Side-chain changes in an antibody Fv modelled against a SiaC family protein

The target was a SiaC family regulatory phosphoprotein domain-containing protein from unclassified Bacteroidota.

Target sequence (residues cited without a prefix): MNTLRIESTEISPKIVYDANKYHFEIIGESRPENVREFYDPVIEWMDNFINEINIEKELNFDFKLEYFNSSSAKYILDILYKLTEYNAKGLIITINWYYEDGDDDMLEAGQEMSRMVSFKFNYVIILD

Starting Fv (heavy chain H: and light chain L:, each numbered sequentially): VH: QVQLQESGAELVRPGASVKLSCKASGYTFTFYPMNWVKQRPGQGLEWIGNIIPFLDEINYNQKFKDKATLTVDKSSNTAYIQLSSPTSEDSAVYYCTRLGGDESYWGQGTTLTVSA VL: DIQLTQSPALMSASPGEKVTMTCSASSSVAAMYWYQQKPRSSPKPWIYLTDDLYSGVPARFSGSGSGTSYSLTISSMEAEDAATYYCQQFDYYKLTFGGGTKLELK

Predicted structure:
Amino acid sequence: MNTLRIESTEISPKIVYDANKYHFEIIGESRPENVREFYDPVIEWMDNFINEINIEKELNFDFKLEYFNSSSAKYILDILYKLTEYNAKGLIITINWYYEDGDDDMLEAGQEMSRMVSFKFNYVIILD
Amino acid sequence: QVQLQESGAELVRPGASVKLSCKASGYTFTFYPMNWVKQRPGQGLEWIGNIIPFLDEINYNQKFKDKATLTVDKSSNTAYIQLSSPTSEDSAVYYCTRLGGDESYWGQGTTLTVSA
Amino acid sequence: DIQLTQSPALMSASPGEKVTMTCSASSSVAAMYWYQQKPRSSPKPWIYLTDDLYSGVPARFSGSGSGTSYSLTISSMEAEDAATYYCQQFDYYKLTFGGGTKLELK
Repeated sequence: MNTLRIESTEISPKIVYDANKYHFEIIGESRPENVREFYDPVIEWMDNFINEINIEKELNFDFKLEYFNSSSAKYILDILYKLTEYNAKGLIITINWYYEDGDDDMLEAGQEMSRMVSFKFNYVIILD
Repeated sequence: QVQLQESGAELVRPGASVKLSCKASGYTFTFYPMNWVKQRPGQGLEWIGNIIPFLDEINYNQKFKDKATLTVDKSSNTAYIQLSSPTSEDSAVYYCTRLGGDESYWGQGTTLTVSA
Repeated sequence: DIQLTQSPALMSASPGEKVTMTCSASSSVAAMYWYQQKPRSSPKPWIYLTDDLYSGVPARFSGSGSGTSYSLTISSMEAEDAATYYCQQFDYYKLTFGGGTKLELK
């Protein structure tokens, strides 16, 4: 299973989806100029992942987003919906939504996304 | 306190276009899908479609795509459903609703009657 | 679109009886939601995320299931439980309702 690795830029997040190490992470800021071009490879990877995986392990997907604009929100929701599809197909999925201590806006954003996709998130506070 | 206040009951002639409204308060209107649900007398619930304002996205049940037009006015936090060329099959209660997770908010329902 | 089929369409139960009704999906879904509706009222939220009760729902209610098969159970029927119950699911941005199970007091 190939690892998805996208390095961060000033306007786009780092993404590491590594099935061999059970490490799934998006980190940083998301406001890419061409949001479809940035996220289409991620969605494609996720489509291939479920077709090739035969695992009973709990899979943790970490969302460590510092900021995202409205066009990115669409794709972040699509990723989250894909994770609910994994769960519906029998995978044990945990969604970890990280937020800085005192970043009420990011916590609220996670709560809103969770309601939209109808899936419980685990909220993880980032302390010093 | 989330409230969804729907427009009042309507009686229309067949073919006379009708537009029903749902005014939302108590939450950030643009962040959540607004759904419309139809229920004919003695029948079950049918999802018509939704609009997701911050995504500028509208989704329809295929059955209703040629019957219903969903819109929002973000400045007044109001969602609308317009029914084209109403027939007696369109006589029903129409609900607006915000659904998801542990939250479920329903308008009181608007009864539409299409006269014979 | 995903279709939800509820069974039975109509059932009766005496006070104290265990009640189980089912909701079958045409393909796998992530979770099931349930609503209770009484005549002349809007639907009331009852069960979310398959097995969690909305606030105020009596503990005698429970939900279960996964994949394509879900159920709502009342451990001991009470007169006030007579109603129509609808299942509902989300498929990305879309949703569907089942046809309903009408539960009558016997």

All structures and outcomes below were predicted computationally, and none was checked by experiment.

1. The H:E103M variant was built from the starting design and was predicted to be the weaker binder. The change replaced an acidic side chain in CDR-H3 with a hydrophobic one. Neither design had a reliable pose on the target, so no contact could explain the difference.

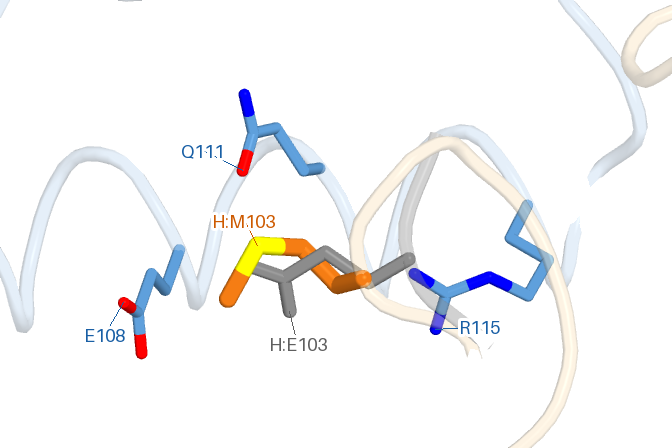
H:E103M near E108, Q111 and R115, with the old binder laid onto the new pose, the old side chain gray, the new one orange and target residues blue. Dashes in these pictures mark polar contacts in a single prediction; only those that persist from model to model count as bonds in the text.

2. When L:Y92Q was introduced into the starting design, predicted binding weakened. An aromatic ring in CDR-L3 gave way to a flexible amide, and the placement of the Fv remained uncertain.

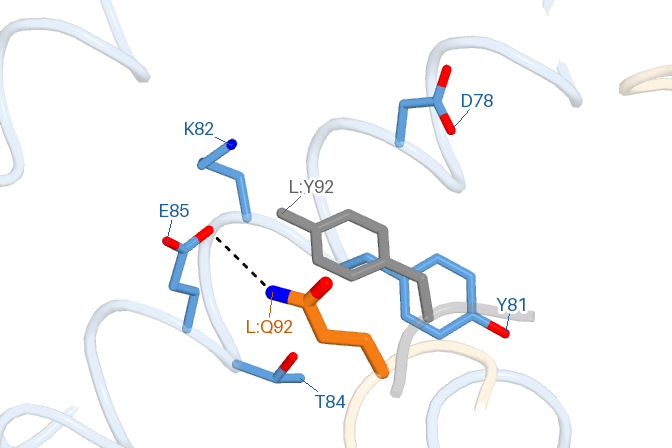
L:Y92Q with target residues D78, Y81, K82, T84 and E85.

3. Put simply, H:L55F made the modelled binder hold the target less tightly. This larger, aromatic side chain in CDR-H2 yielded no dependable pose either, leaving the cause unknown.

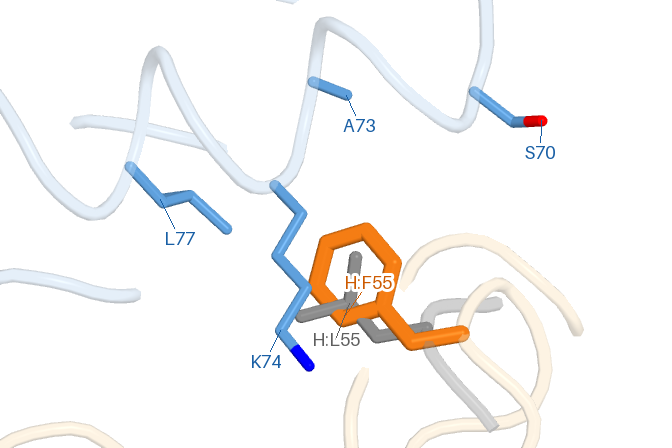
H:L55F with target residues S70, A73, K74 and L77.

4. For H:F31E, the predicted verdict was destabilizing for binding. Exchanging a CDR-H1 ring for a negative charge did not settle the Fv on the target, and the starting design remained the running best.

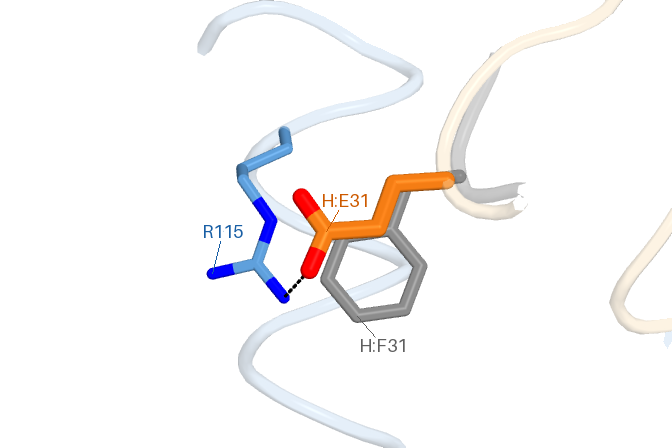
H:F31E near R115, with the old binder laid onto the new pose.

5. Under H:P33M, the predicted interface became far stronger. A well-defined pose appeared, in which the backbone of this CDR-H1 residue hydrogen-bonded to E112 and its side chain lay against M116, both in a target helix. Proline lacks an amide hydrogen and constrains its loop, so methionine probably supplied a backbone donor as well as a hydrophobic partner for M116. This candidate became the running best.

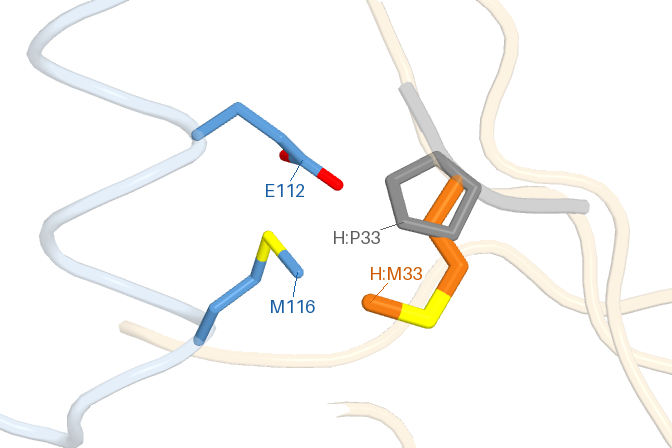
H:P33M with E112 and M116, the old binder laid onto the new pose.

6. The H:F31M+H:Y32S variant, built from the running best, was predicted to be the stronger binder. In CDR-H1, H:M31 kept the phenylalanine's contacts with D105 and E108 and added A109. H:S32 traded the tyrosine's packing against E108, E112 and R115 for a hydrogen bond to E112. Elsewhere, H:T28 gained a hydrogen bond to E108, and L:Y93 met L77 as H:L55 left it. Slimmer side chains may have let the loop sit closer to the helix, although this candidate could not separate their contributions. Both changes were carried forward.

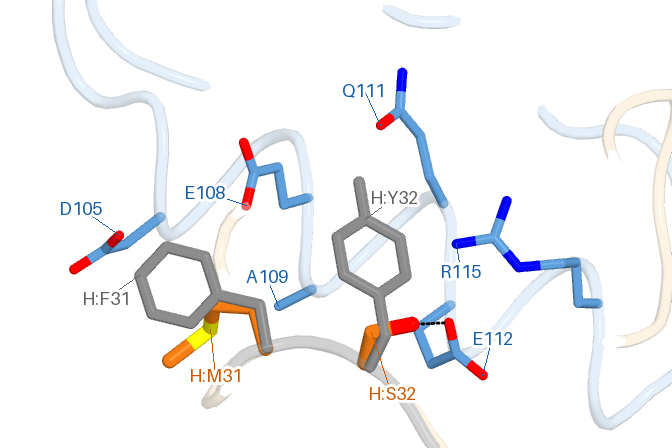
H:F31M+H:Y32S with D105, E108, A109, Q111, E112 and R115.

7. When H:S32Y+H:M33P was introduced, predicted binding weakened sharply. Restoring these two original residues removed the groups that had bonded to E112 and packed against M116, and the pose became uncertain again. H:M31 was evidently not enough to anchor the loop. The pair was discarded.

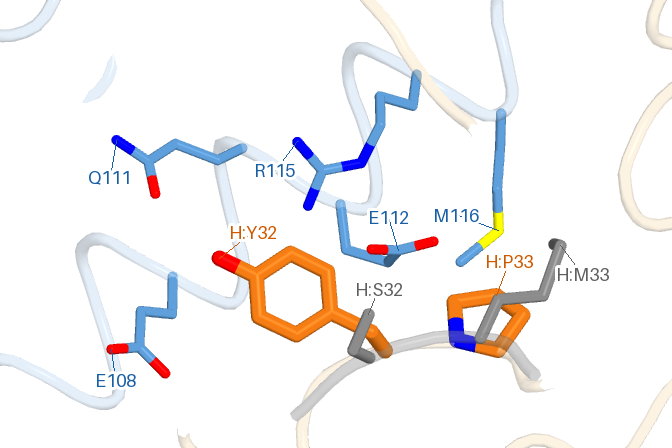
H:S32Y+H:M33P with E108, Q111, E112, R115 and M116, the variant laid onto the earlier design's pose.

8. L:Y92R made the binder grip the target more tightly in the prediction. The CDR-L3 tyrosine had hydrogen-bonded to D78 and rested against D78 and Y81. Arginine formed a salt bridge with D78, stayed against Y81 and added a backbone hydrogen bond to it. A long, positively charged side chain plausibly suited an acid lying beside an aromatic ring. The change joined the running best.

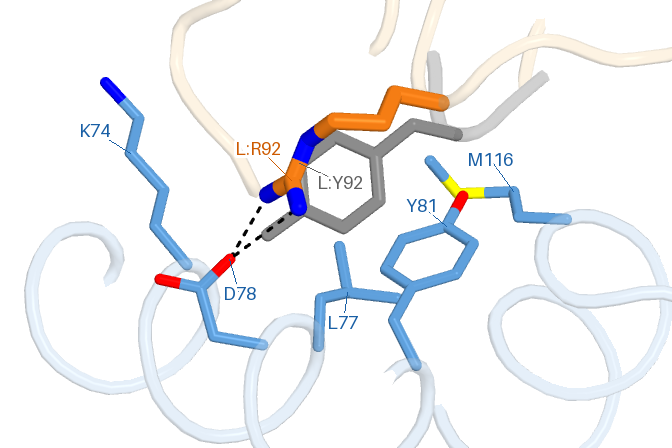
L:Y92R with K74, L77, D78, Y81 and M116.

9. The computed verdict on H:L99H was destabilizing for binding. Leucine and histidine alike only grazed R115 from CDR-H3, while L:F90 gained contact with M116 and L:Y33 lost its packing against S118. These shifts did not clearly explain the result, and leucine was retained.

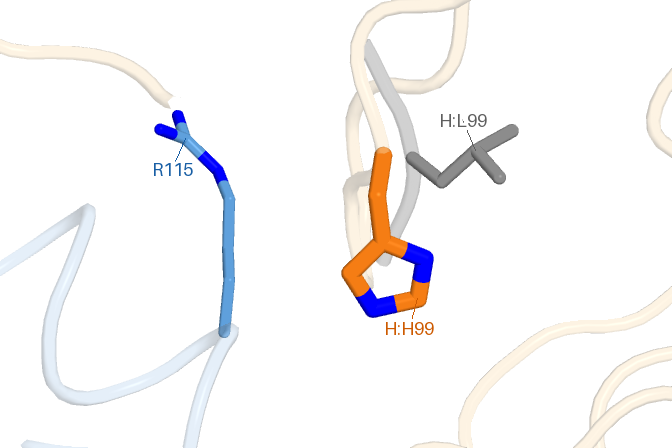
H:L99H with target residue R115.

10. Under H:F29L, the modelled interface became much stronger. Neither residue at this CDR-H1 position touched the target consistently, but H:F54 now packed against A109 and H:R98 against R115. Position 29 usually points into the antibody and supports the loop, so the smaller leucine may have acted indirectly by adjusting the binding surface. This candidate became the running best.

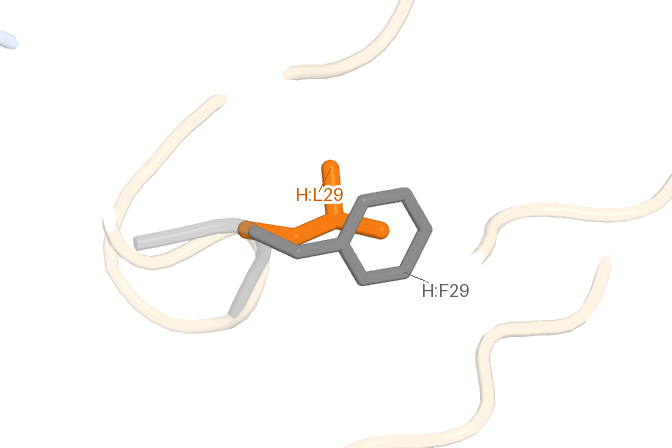
H:F29L, with no target residue close enough to be drawn.

11. Built from the running best, the H:M31F+L:R92Y variant was predicted to be the weaker binder. H:F31 touched D105 but no longer A109, perhaps because a rigid ring followed the helix less well than methionine. L:Y92 kept contact with Y81 and bonded to it through the backbone, but offered D78 only a hydrogen bond in place of the salt bridge. Either loss could have mattered, and neither change was kept.

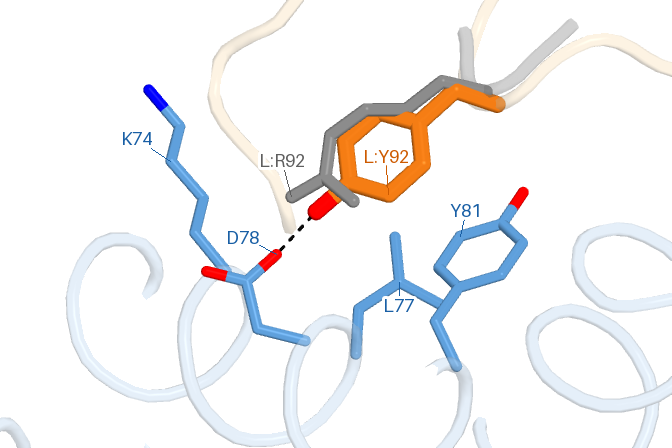
L:R92Y with K74, L77, D78 and Y81.

12. When H:S32Y was introduced alone, predicted binding fell steeply. Tyrosine pressed against E112 instead of hydrogen-bonding to it, and bonded to E108. H:T28 lost both its hydrogen bonds to E108, and H:M31 left A109. The ring probably displaced CDR-H1, and new contacts from H:L55 to L77 and a salt bridge from H:E103 to R115 did not compensate. Serine was retained.

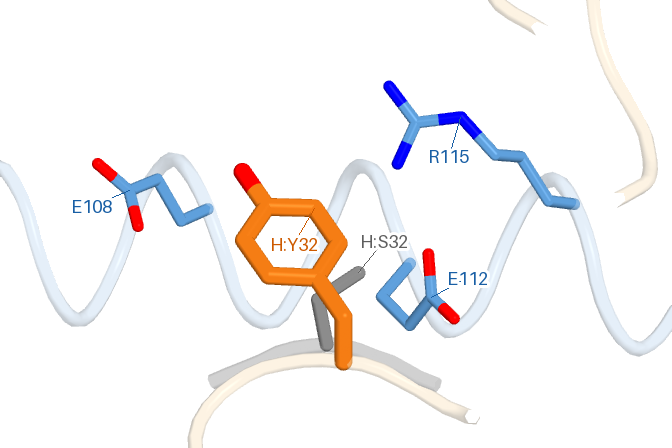
H:S32Y with E108, E112 and R115.

13. With H:G100Y+L:Y33R, the binder was expected to hold the target far less tightly. In CDR-H3, where glycine had merely brushed R115, tyrosine bonded to E112 and lay against R115 and M116. In CDR-L1, arginine lost the tyrosine's hydrogen bond to S118 and found no stable partner. H:F54, H:L55 and H:R98 gained contacts, but H:T28 lost its bonds to E108 and H:M31 left D105. Blame could not be divided between the changes, and both were dropped.

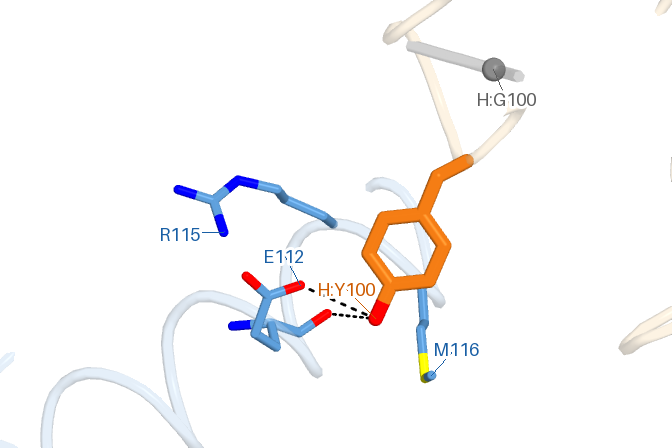
H:G100Y with E112, R115 and M116, the old binder laid onto the new pose.

14. H:Y27K was computed to be destabilizing for binding. Like the tyrosine, the lysine at this edge of CDR-H1 scarcely reached E108, so no salt bridge formed. H:M31 shifted from A109 to E108, H:R98 paired with E112 and the H:G100 backbone bonded to R115, while H:T28 lost its bonds to E108. The ring may have been bracing the loop, and it was retained.

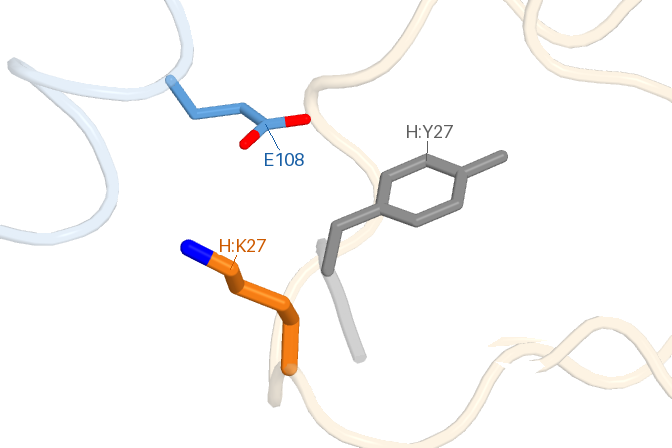
H:Y27K with target residue E108.

15. Under H:G101K, the predicted interface became far weaker. Glycine had skimmed R115, and lysine made only glancing contact with R115, K120, F121 and Y123. Placing a positive charge near two basic residues, or losing glycine's flexibility in CDR-H3, may have been costly. H:F54 gained M116 and H:R98 paired with E112, but the H:T28 bonds to E108 and the H:M31 contact with A109 again disappeared. The change was rejected.

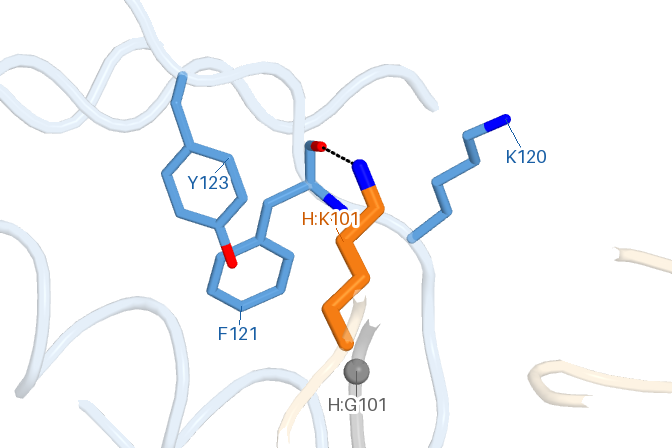
H:G101K with K120, F121 and Y123, the old binder laid onto the new pose.

16. The L:R92Y variant, built from the running best with no other change, was predicted to be the weaker binder. Tyrosine still lay against Y81 but lost the salt bridge to D78, suggesting that charge pairing was arginine's advantage. Arginine was retained.

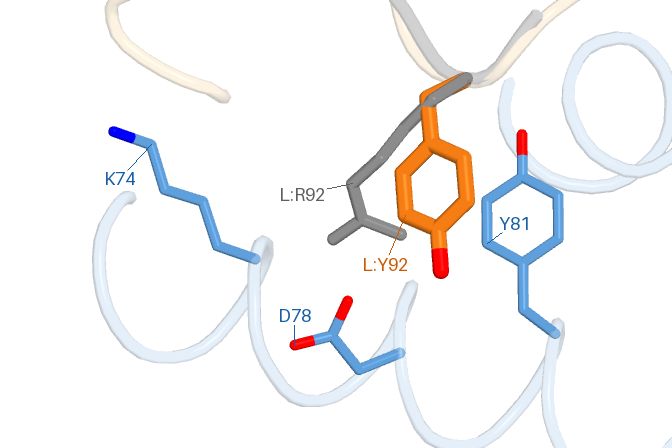
L:R92Y with K74, D78 and Y81.

17. When L:R92E was introduced, predicted binding weakened. Glutamate kept the packing against Y81 and made a backbone hydrogen bond to it, but could not pair with the like-charged D78. As with tyrosine, the missing salt bridge was the likely cause, and the change was not kept.

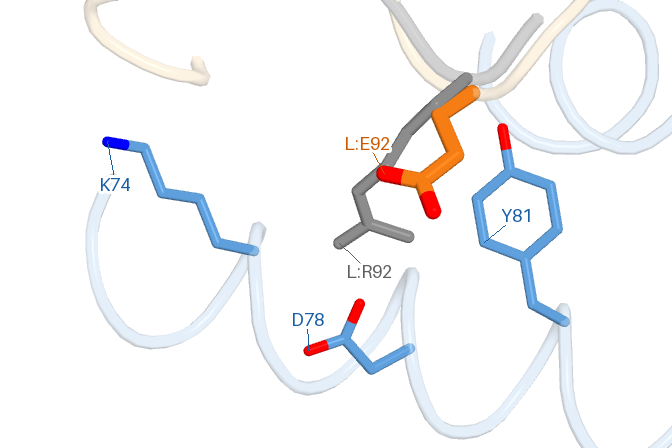
L:R92E with K74, D78 and Y81.

The overall best design was candidate 10, carrying H:F29L+H:F31M+H:Y32S+H:P33M+L:Y92R. It had a confidently modelled interface and was predicted to bind far better than the starting design.

Final sequence: VH: QVQLQESGAELVRPGASVKLSCKASGYTLTMSMMNWVKQRPGQGLEWIGNIIPFLDEINYNQKFKDKATLTVDKSSNTAYIQLSSPTSEDSAVYYCTRLGGDESYWGQGTTLTVSA VL: DIQLTQSPALMSASPGEKVTMTCSASSSVAAMYWYQQKPRSSPKPWIYLTDDLYSGVPARFSGSGSGTSYSLTISSMEAEDAATYYCQQFDRYKLTFGGGTKLELK

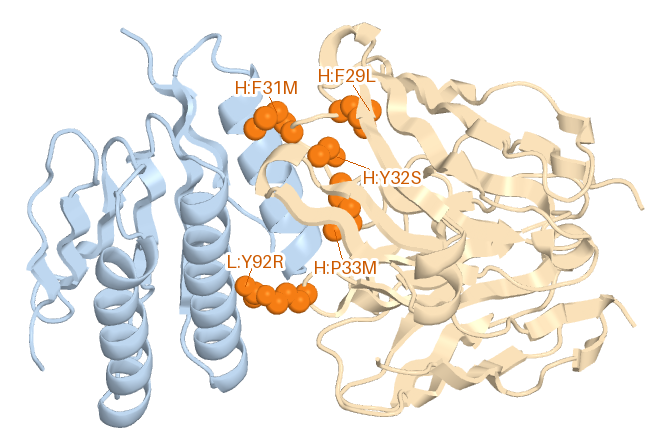
The whole final complex, with the target pale blue, the binder pale orange and side chains that differ from the start as orange spheres.

The predictions favored a binder whose CDR-H1 lay closely along the target helix from D105 to M116. This called for a hydrogen-bonding H:T28 at E108, a flexible hydrophobic H:M31 at D105 and A109, a small polar H:S32 at E112, and H:M33, with its backbone bonded to E112 and its side chain against M116. Leucine was preferred to phenylalanine at H:29, away from the target. On the light chain, D78 and Y81 were best matched by the long, positive L:R92.

Other residues completed the modelled interface, although their individual contributions were not established. H:F54, H:L55 and L:Y93 together covered the hydrophobic A73, L77, A109, M113 and M116. H:D56 bonded to S70, H:E57 paired with K74, L:Y33 bonded to S118, and L:L49 lay against S118 and K120. H:R98 packed against R115 despite their like charges.

The predictions disfavored proline at H:33, tyrosine at H:32, lysine at H:27 or H:101, histidine at H:99, and tyrosine or glutamate in place of L:R92. Every candidate that lost the bonds between H:T28 and E108 fared worse despite new contacts elsewhere, so the predictions favored preserving the fit of CDR-H1 over adding contacts around it.